# Fitting a helical minibinder to a MobA-like NTP transferase domain

The site on this target, a MobA-like NTP transferase domain-containing protein from a Bacteroidota bacterium, poses a mixed chemical problem. Lysines and arginines lie among hydrophobic side chains and exposed loop backbone, so a binder has to reconcile charge, packing and hydrogen bonding across one surface. All structures here are modeled, so read every effect on binding as a prediction rather than a measurement.

Target sequence: MKITCSVIILAAGNSARMGQIKFTLRMKDGKTFLEHIIEQFSEFGCKEIVVVVNRNGYSFLEQHSFRFNNNVHIIVNEHPEYGRFYSLKQGLPGVSGGQFVFIHNADNPFVEKSVLEDLYAAREEAAIIKPVHKGKGGHPVLIADKIRSAILAVTENDIRLDDFLRKYAQKKITTGSEKIHVNVNTKEDLRKLDLFSND

Starting binder, 88 residues: SKIEKLIKEIFTEEFAKELKEEFGKEGEEDLEMLGELVREAVEEGDKIEAENAAVLAEEFIENGKDKPQFQDKVEKLKELLEEVKKLI

Here is the predicted structure of the unmutated complex.
């Protein structure tokens, strides 16, 4: 399958909390969340993989000598307090025009090929394609290039991403995967990853 | 042991309440995750758990270094980080 898509991985957080860097946590196989996410989007065939981090996250990647393929771009959001919309806006220039763009959160290490395939297959049905499991939406989300262009045109910094996206038609794709809901915030959440990793 | 004393000094209900007041429920959860990672690294001898604990301790130290109200905890976290690295 020829893929004309890219991905923005949001890893900058929303506030200046003391303990925010989850994307460097290692799963049982010794790979970090970030490495797992990048591998799956690369295996899917994304042309550009953009990771948006805060300054501390960038410093961590440098200090630990993380090395990624040439199509992986690390972008620093100097104002993570502005939220997810601003982080996304900082990453989108790293994506070539005319592509569909996945948006994924770094606190979820699971990226399932079947979910990506279903979202991409529906790419022409609406400007925004979302996965849903048991009535609850999840990630990644796929946006059309016109959404990318519209976000880049915004000058305001304090916009909520959900409010912005609500202006556009959205298509929900039912999936059998509950992994679209993963959001690691606690040790209990981290322990659950071991159960999911065996599938 | 030194690491067990540090655990008792750092992962207190008082510190958890301070983080919750400053940063909300997520601040409290961040501390709980670090504490559980450290305890399991010590109890199980798991190098991956110890590596994850060290990463989160480094993040607490870095983000806390410019927050005057948490400087005593930041210094204890630096000591904890040194002890956790010995498990790796």
């Amino acid at each position: 399958m020829k893929i004309t898509c890219s991905v923005i991985i949001l890893a900058a957080g929303n506030s200046a909390r003391m303990g925010q860097i989850k994307f460097t946590l290692r799963m049982k196989d010794g790979k970090t969340f970030l490495e797992h996410i990048i591998e799956q989007f690369s295996e899917f065939g994304c042309k550009e993989i953009v990771v948006v981090v805060n300054r501390n996250g960038y410093s961590f990647l440098e200090q630990h000598s993380f090395r990624f393929n040439n199509n992986v771009h690390i972008i620093v959001n100097e104002h993570p307090e502005y939220g997810r919309f601003y982080s996304l806006k900082q990453g989108l220039p790293g994506v070539s025009g005319g592509q569909f763009v996945f948006i994924h959160n770094a606190d979820n290490p699971f990226v399932e090929k079947s979910v990506l395939e279903d979202l991409y297959a529906a790419r022409e049905e609406a400007a925004i394609i979302k996965p849903v499991h048991k009535g609850k939406g999840g990630h990644p989300v796929l946006i059309a290039d016109k959404i990318r262009s519209a976000i880049l045109a915004v000058t305001e910094n304090d916009i909520r991403l959900d409010d912005f996206l609500r202006k556009y038609a959205q298509k929900k794709i039912t999936t059998g995967s509950e992994k679209i809901h993963v959001n690691v915030n606690t040790k209990e959440d981290l322990r659950k990853l071991d159960l999911f990793s065996n599938d | 042991s030194k690491i067990e004393k540090l655990i008792k000094e750092i992962f207190t209900e008082e510190f958890a309440k301070e983080l919750k007041e400053e940063f909300g429920k997520e601040g409290e959860e961040d501390l709980e995750m670090l504490g559980e990672l450290v305890r399991e690294a010590v109890e199980e001898g798991d190098k991956i758990e110890a590596e994850n604990a060290a990463v989160l301790a480094e993040e607490f130290i870095e983000n806390g270094k410019d927050k005057p109200q948490f400087q005593d905890k930041v210094e204890k976290l630096k000591e904890l980080l040194e002890e956790v690295k010995k498990l790796i």

Each round makes substitutions in the working design, the best binder so far, and is judged against it. Residues belong to the binder unless marked as the target's.

## Helices 2 and 4 along the target's methionine loop

Round 1, L19E+L56M, is predicted to diminish binding sharply. Met56 packs against target Gln20 and Leu25, where leucine made only glancing contact, but Glu19 gives up the packing on target Met18. The backbone hydrogen bond from Phe60 to that methionine also disappears. Either substitution could be responsible.

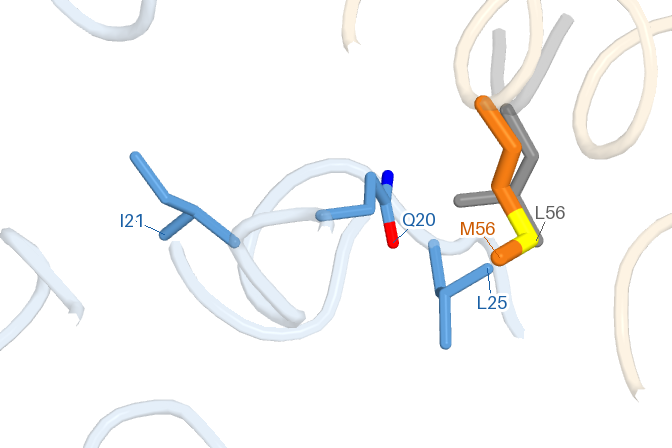
L56M beside target Gln20, Ile21 and Leu25, with the old side chain gray, the new one orange and target residues blue. In every panel, a dashed line is a polar contact in that particular model; the text counts only contacts that most of the models share.

In round 2, N63D is inferior by the score. Asn63, on helix 4, hydrogen-bonds to target Asn56 and the backbone of target Arg17 and Met18, whereas aspartate only packs on Met18. An amide can donate hydrogen bonds and a carboxylate cannot, which probably explains the loss.

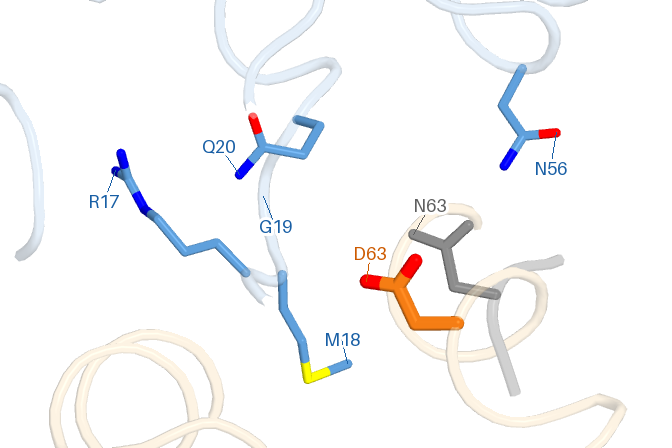
N63D with target Arg17, Met18, Gly19, Gln20 and Asn56.

## Around the target's Arg26 and Lys187

Round 3 brings E49D+E51W, which is predicted to boost binding and becomes the working design. Asp49 keeps glutamate's salt bridge to target Lys187. Position 51, also on helix 4, trades a salt bridge with target Arg26 for packing on target Arg26, Phe60 and His64, plus a hydrogen bond to the backbone of target Thr24. The broad indole ring is the likelier source of the gain, though the substitutions arrive together.

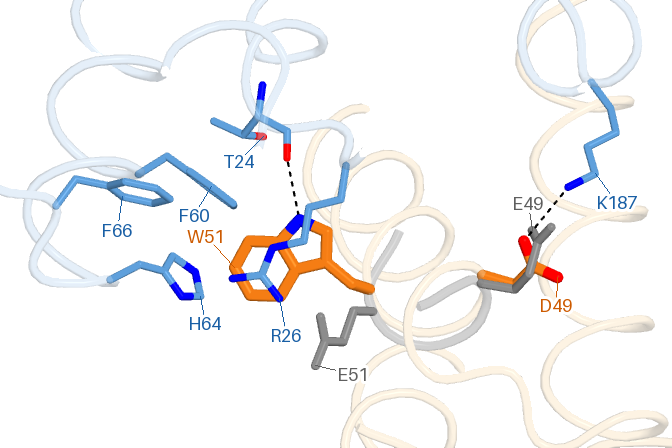
E51W and E49D with target Thr24, Arg26, Phe60, His64, Phe66 and Lys187.

E26D+I48G, in round 4, is far inferior by the score. On helix 3, the shorter Asp26 pairs with target Arg17 instead of Lys22. Gly48 loses isoleucine's packing on target Arg26, and glycine also tends to destabilize helices. That is a plausible cause, but it is not tested alone.

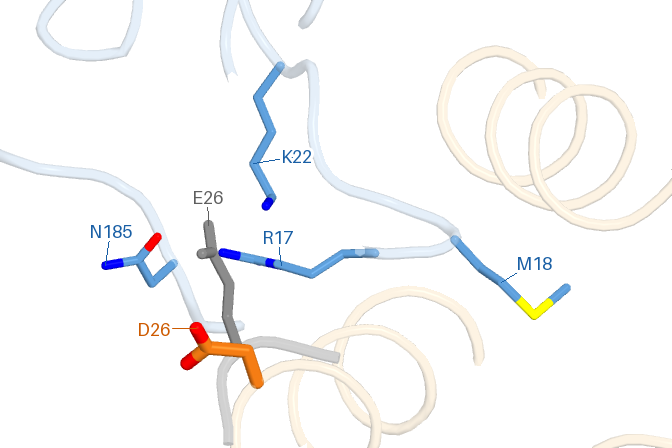
E26D with target Arg17, Met18, Lys22 and Asn185.

Round 5, E36L+F60V, leaves predicted binding about the same and is not kept. Leu36 on helix 3 rests against target Lys187 as glutamate did, while Val60 no longer reaches target Met18. The contact made by the binder's Phe60 ring appears dispensable here.

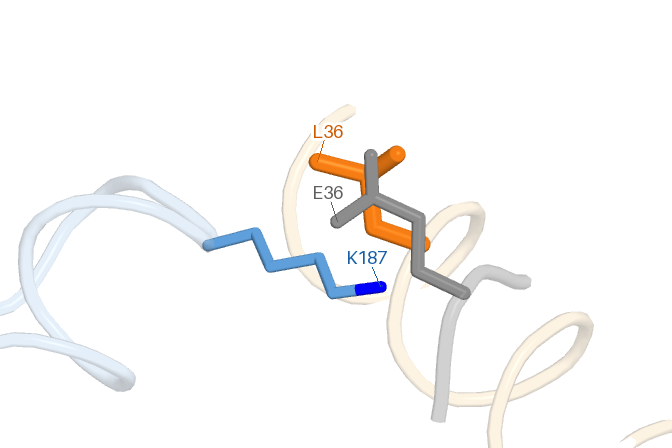
E36L next to target Lys187.

For round 6, W51E+N52A is predicted to diminish binding severely. The model cannot place this variant with confidence, so its contacts are unknown. The pair removes both the indole and neighboring Asn52, which packs on target Leu25 and hydrogen-bonds to the backbone of target Arg26.

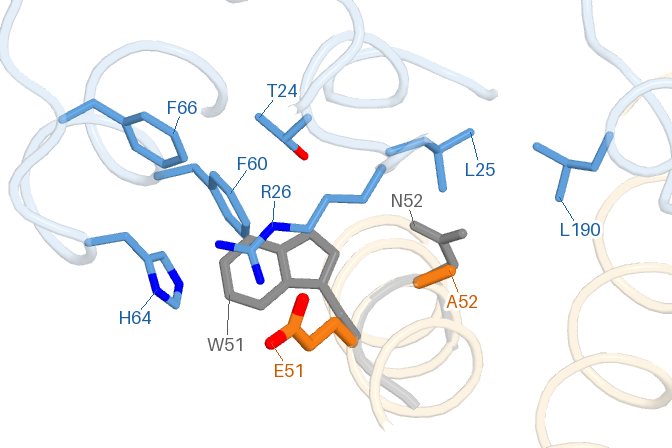
W51E and N52A laid onto the earlier design's pose, with target Thr24, Leu25, Arg26, Phe60, His64 and Phe66.

I48F alone makes up round 7, and it is inferior by the score. Phenylalanine keeps isoleucine's contact with target Arg26 and extends to target Lys28 and Gly30. Meanwhile, Asp30 switches its salt bridge from target Lys22 to Arg17. The ring may shift the whole binder, so extra local contact need not mean a better fit.

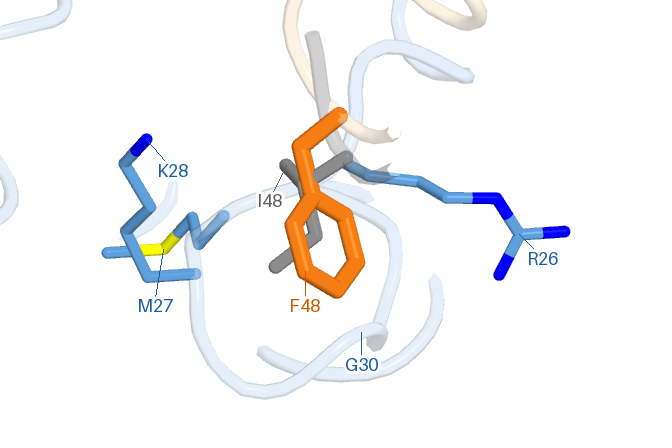
I48F with target Arg26, Met27, Lys28 and Gly30.

## The facing surfaces of helices 3 and 4

With L37T+V55I in round 8, predicted binding hardly moves, and the working design stays. Leu37 packed on target Lys187 and Leu190, but threonine only grazes the lysine. Of valine's partners, target Ile21, Thr24, Leu25 and Phe60, Ile55 retains only Phe60. New contacts with target Arg17 and Met18 may compensate.

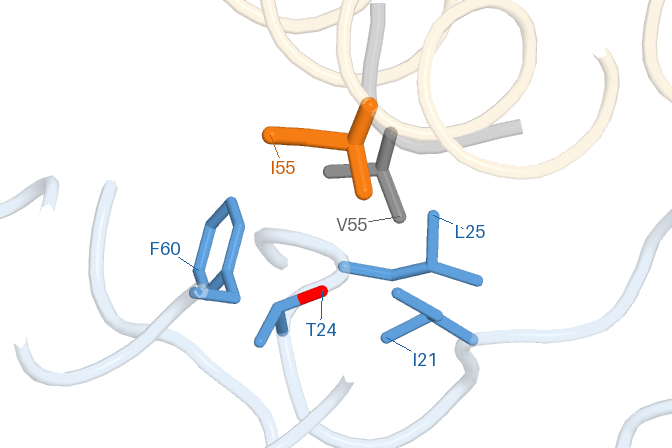
V55I with target Ile21, Thr24, Leu25 and Phe60.

Round 9, E36Q, is level with the working design by the score and is not adopted. Glutamine packs on target Lys187 just as glutamate does. Together with the earlier leucine, this suggests that position 36 needs no charge.

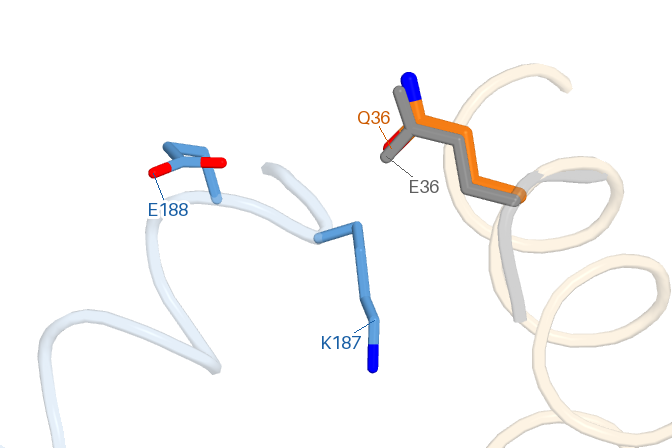
E36Q beside target Lys187 and Glu188.

In round 10, E29A+N52S is predicted to diminish binding greatly. No reliable binding arrangement emerges. Alanine removes most of the side chain that lay against target Thr186, and serine, although polar, may be too short to reproduce asparagine's hydrogen bond to the target Arg26 backbone.

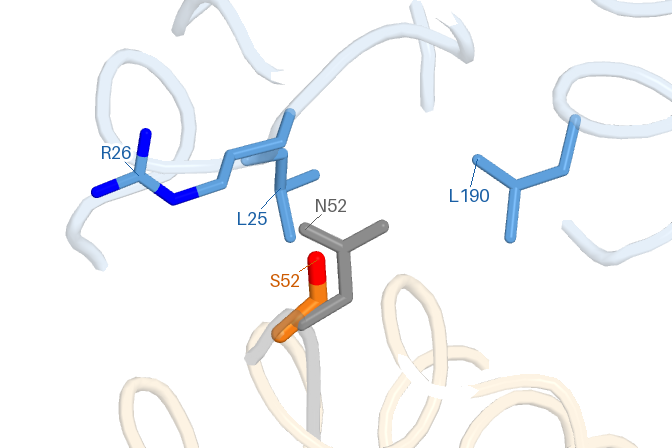
N52S with target Leu25, Arg26 and Leu190.

F23Y+E59A, round 11, comes out inferior by the score. Tyr23 on helix 2 keeps phenylalanine's contact with target Met18, adds packing on target Ala16 and Arg17, and hydrogen-bonds to the Ala16 backbone. Ala59, however, only brushes the loop where glutamate hydrogen-bonded to the backbone of target Gly19, Gln20 and Ile21. A carboxylate suits a run of backbone NH groups, and its loss probably outweighs the tyrosine's additions.

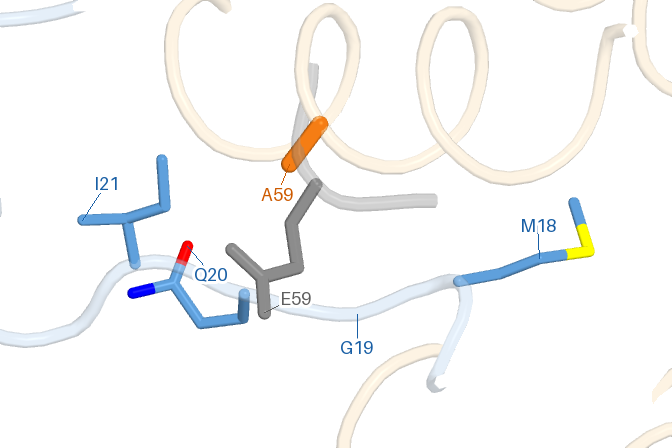
E59A with target Met18, Gly19, Gln20 and Ile21.

Round 12 introduces M33A+N52V, which is far inferior by the score. The binder's placement is again uncertain. Met33 had stretched from helix 3 across target Asn185, Thr186, Lys187 and Leu190, a span alanine cannot cover. Valine's side chain cannot supply Asn52's hydrogen bond, so either loss could matter.

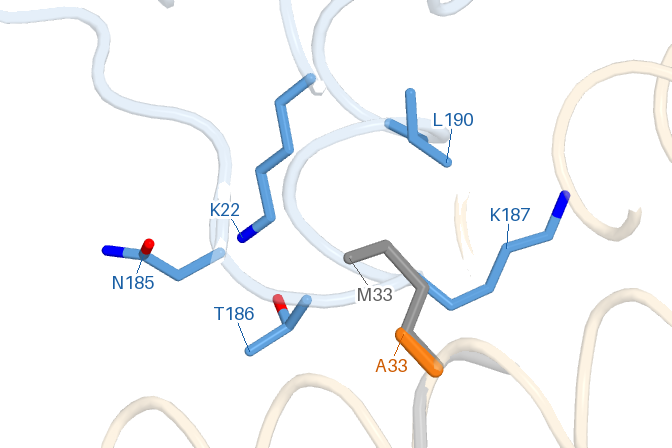
M33A laid onto the earlier design's pose, with target Lys22, Asn185, Thr186, Lys187 and Leu190.

## Near the target's Phe60 and Lys22

D30F+W51E is predicted to diminish binding in round 13. Phe30 still packs on target Met18 but forfeits the salt bridge to target Lys22. Glu51 recovers its salt bridge with target Arg26 while losing target Thr24, Phe60 and His64. Unlike round 6, this Glu51 variant retains Asn52 and a defined placement, which hints that the asparagine helps locate the binder.

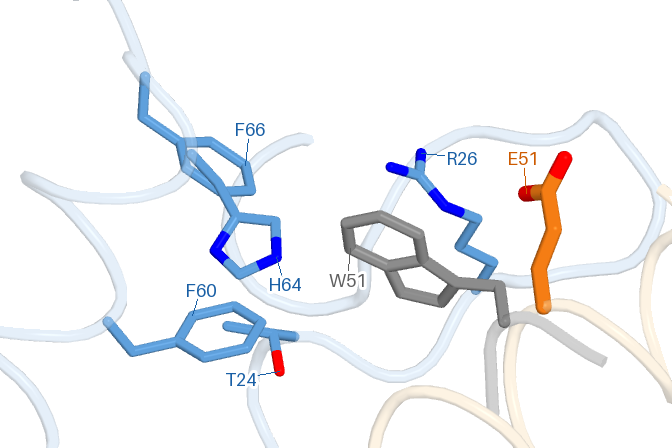
W51E with target Thr24, Arg26, Phe60, His64 and Phe66.

Round 14, E58S, has no appreciable effect on predicted binding and is set aside. Glu58 on helix 4 leaned on target Phe60, while serine has no stable partner. That contact seems to contribute little.

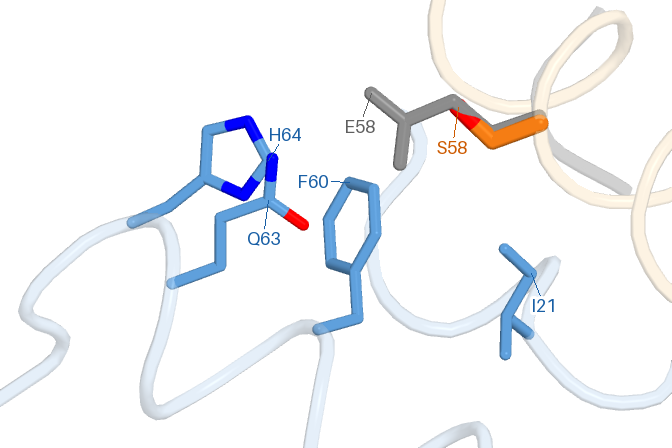
E58S with target Ile21, Phe60, Gln63 and His64.

By the score, W51H in round 15 is far inferior. Histidine preserves the hydrogen bond to the target Thr24 backbone and adds one to target Arg26, yet it misses target Phe60 and His64. Val55 loses target Phe60 too. This single substitution suggests that tryptophan's value lies in its large packing surface, which neither histidine nor glutamate matches.

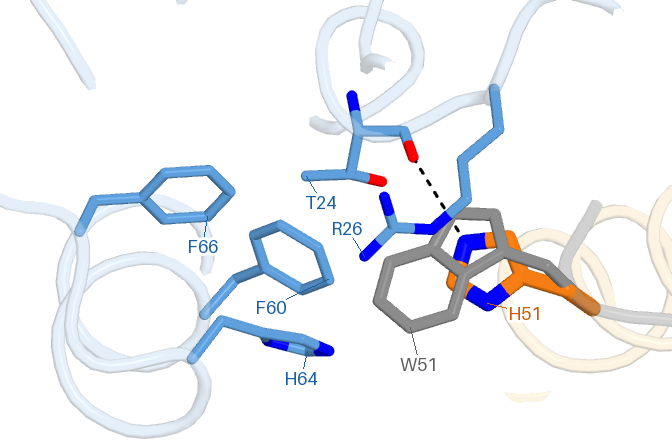
W51H with target Thr24, Arg26, Phe60, His64 and Phe66.

In round 16, D30N is predicted to boost binding, and it enters the working design. Asparagine drops the contact with target Met18 and replaces the salt bridge to target Lys22 with a hydrogen bond. Glu26 and Glu29 now pack on target Asn185, while Asp49 loses its salt bridge. A neutral amide may cost less to bury and let helix 3 settle, though the contacts alone do not establish this.

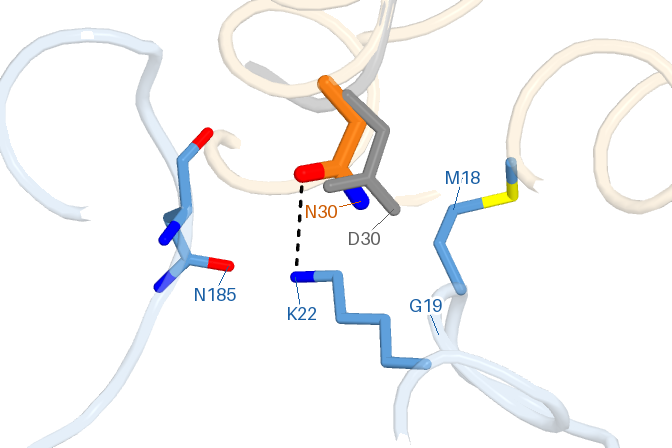
D30N with target Met18, Gly19, Lys22 and Asn185.

## The two ends of helix 4

Round 17, I48Y+N52F, is predicted to diminish binding markedly. The model finds no dependable fit. Aromatic rings replace Ile48, which packed on target Arg26, Met27 and Lys28, and the hydrogen-bonding Asn52. Crowding is possible, but the loss of that hydrogen bond is the common thread with the alanine, serine and valine variants.

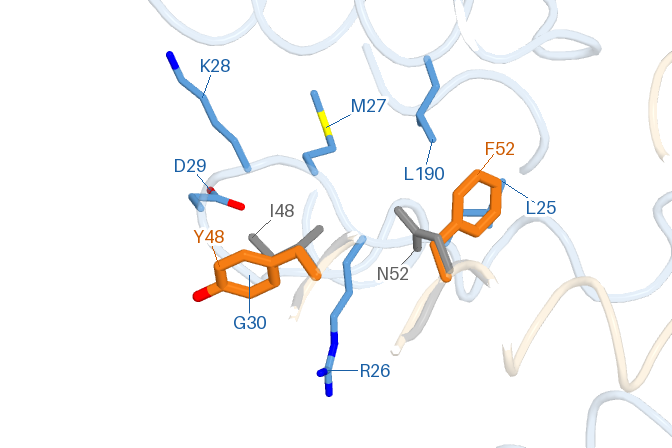
I48Y and N52F laid onto the earlier design's pose, with target Leu25, Arg26, Met27, Lys28, Asp29 and Gly30.

E26A+E62L, in round 18, is superior by the score and is carried forward. Ala26 keeps only a trace of glutamate's contact with target Asn185. Leu62 gives up a hydrogen bond to target Asn56 but still packs on it, and now also covers target Gln20 and Ile21. Leu56 gains contact with target Lys22 and Leu25. Better nonpolar packing is a reasonable explanation, although neither substitution is isolated.

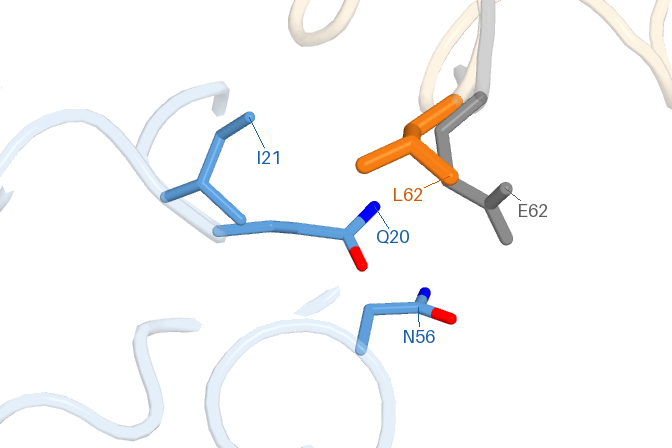
E62L with target Gln20, Ile21 and Asn56.

## The complete interface

The best design combines E26A+D30N+E49D+E51W+E62L. It is far superior to the start by the score, and its interface is modeled with confidence.

Final sequence: SKIEKLIKEIFTEEFAKELKEEFGKAGEENLEMLGELVREAVEEGDKIDAWNAAVLAEEFILNGKDKPQFQDKVEKLKELLEEVKKLI

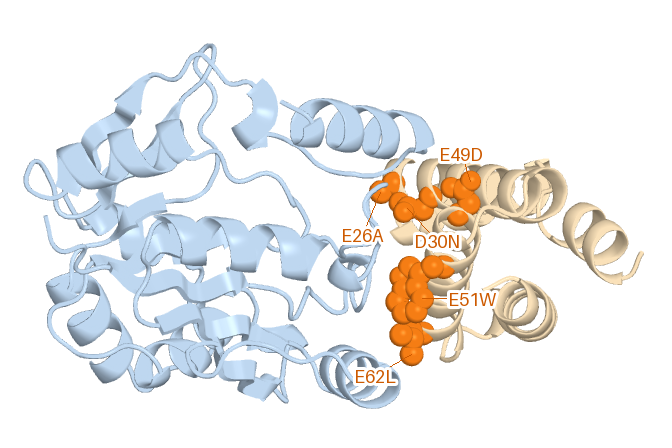
The final complex, with the target pale blue, the binder pale orange and side chains that differ from the start as orange spheres.

## What this target wants from a binder

The predictions favor a helix 4 that combines packing with hydrogen bonds to target backbone. They favor tryptophan at 51, spanning target Arg26, Phe60, His64 and Phe66, and asparagine at 52, reaching the target Arg26 backbone. Every replacement of Asn52 loses a confident placement, though always alongside another substitution. Farther along, Glu59 engages the target backbone from Gly19 to Lys22, Asn63 supplies an amide, and Leu62 covers target Gln20 and Ile21. Isoleucine is the preferred residue of those tried at 48.

On helix 3, the predictions favor neutral Asn30, hydrogen-bonded to target Lys22 and Asn185. The best design also retains Met33 across target Asn185 to Leu190, and Glu40 paired with target Lys187 and Arg191. Positions 36 and 58 appear tolerant.

The models argue against a smaller residue at 51, aspartate at 63, phenylalanine at 48 and, less directly, disturbing Asn52 or trimming Met33, Ile48 or Glu59. Despite the site's positive charges, they give no reason to keep every acid: each accepted round removes one, twice in favor of a broader nonpolar contact.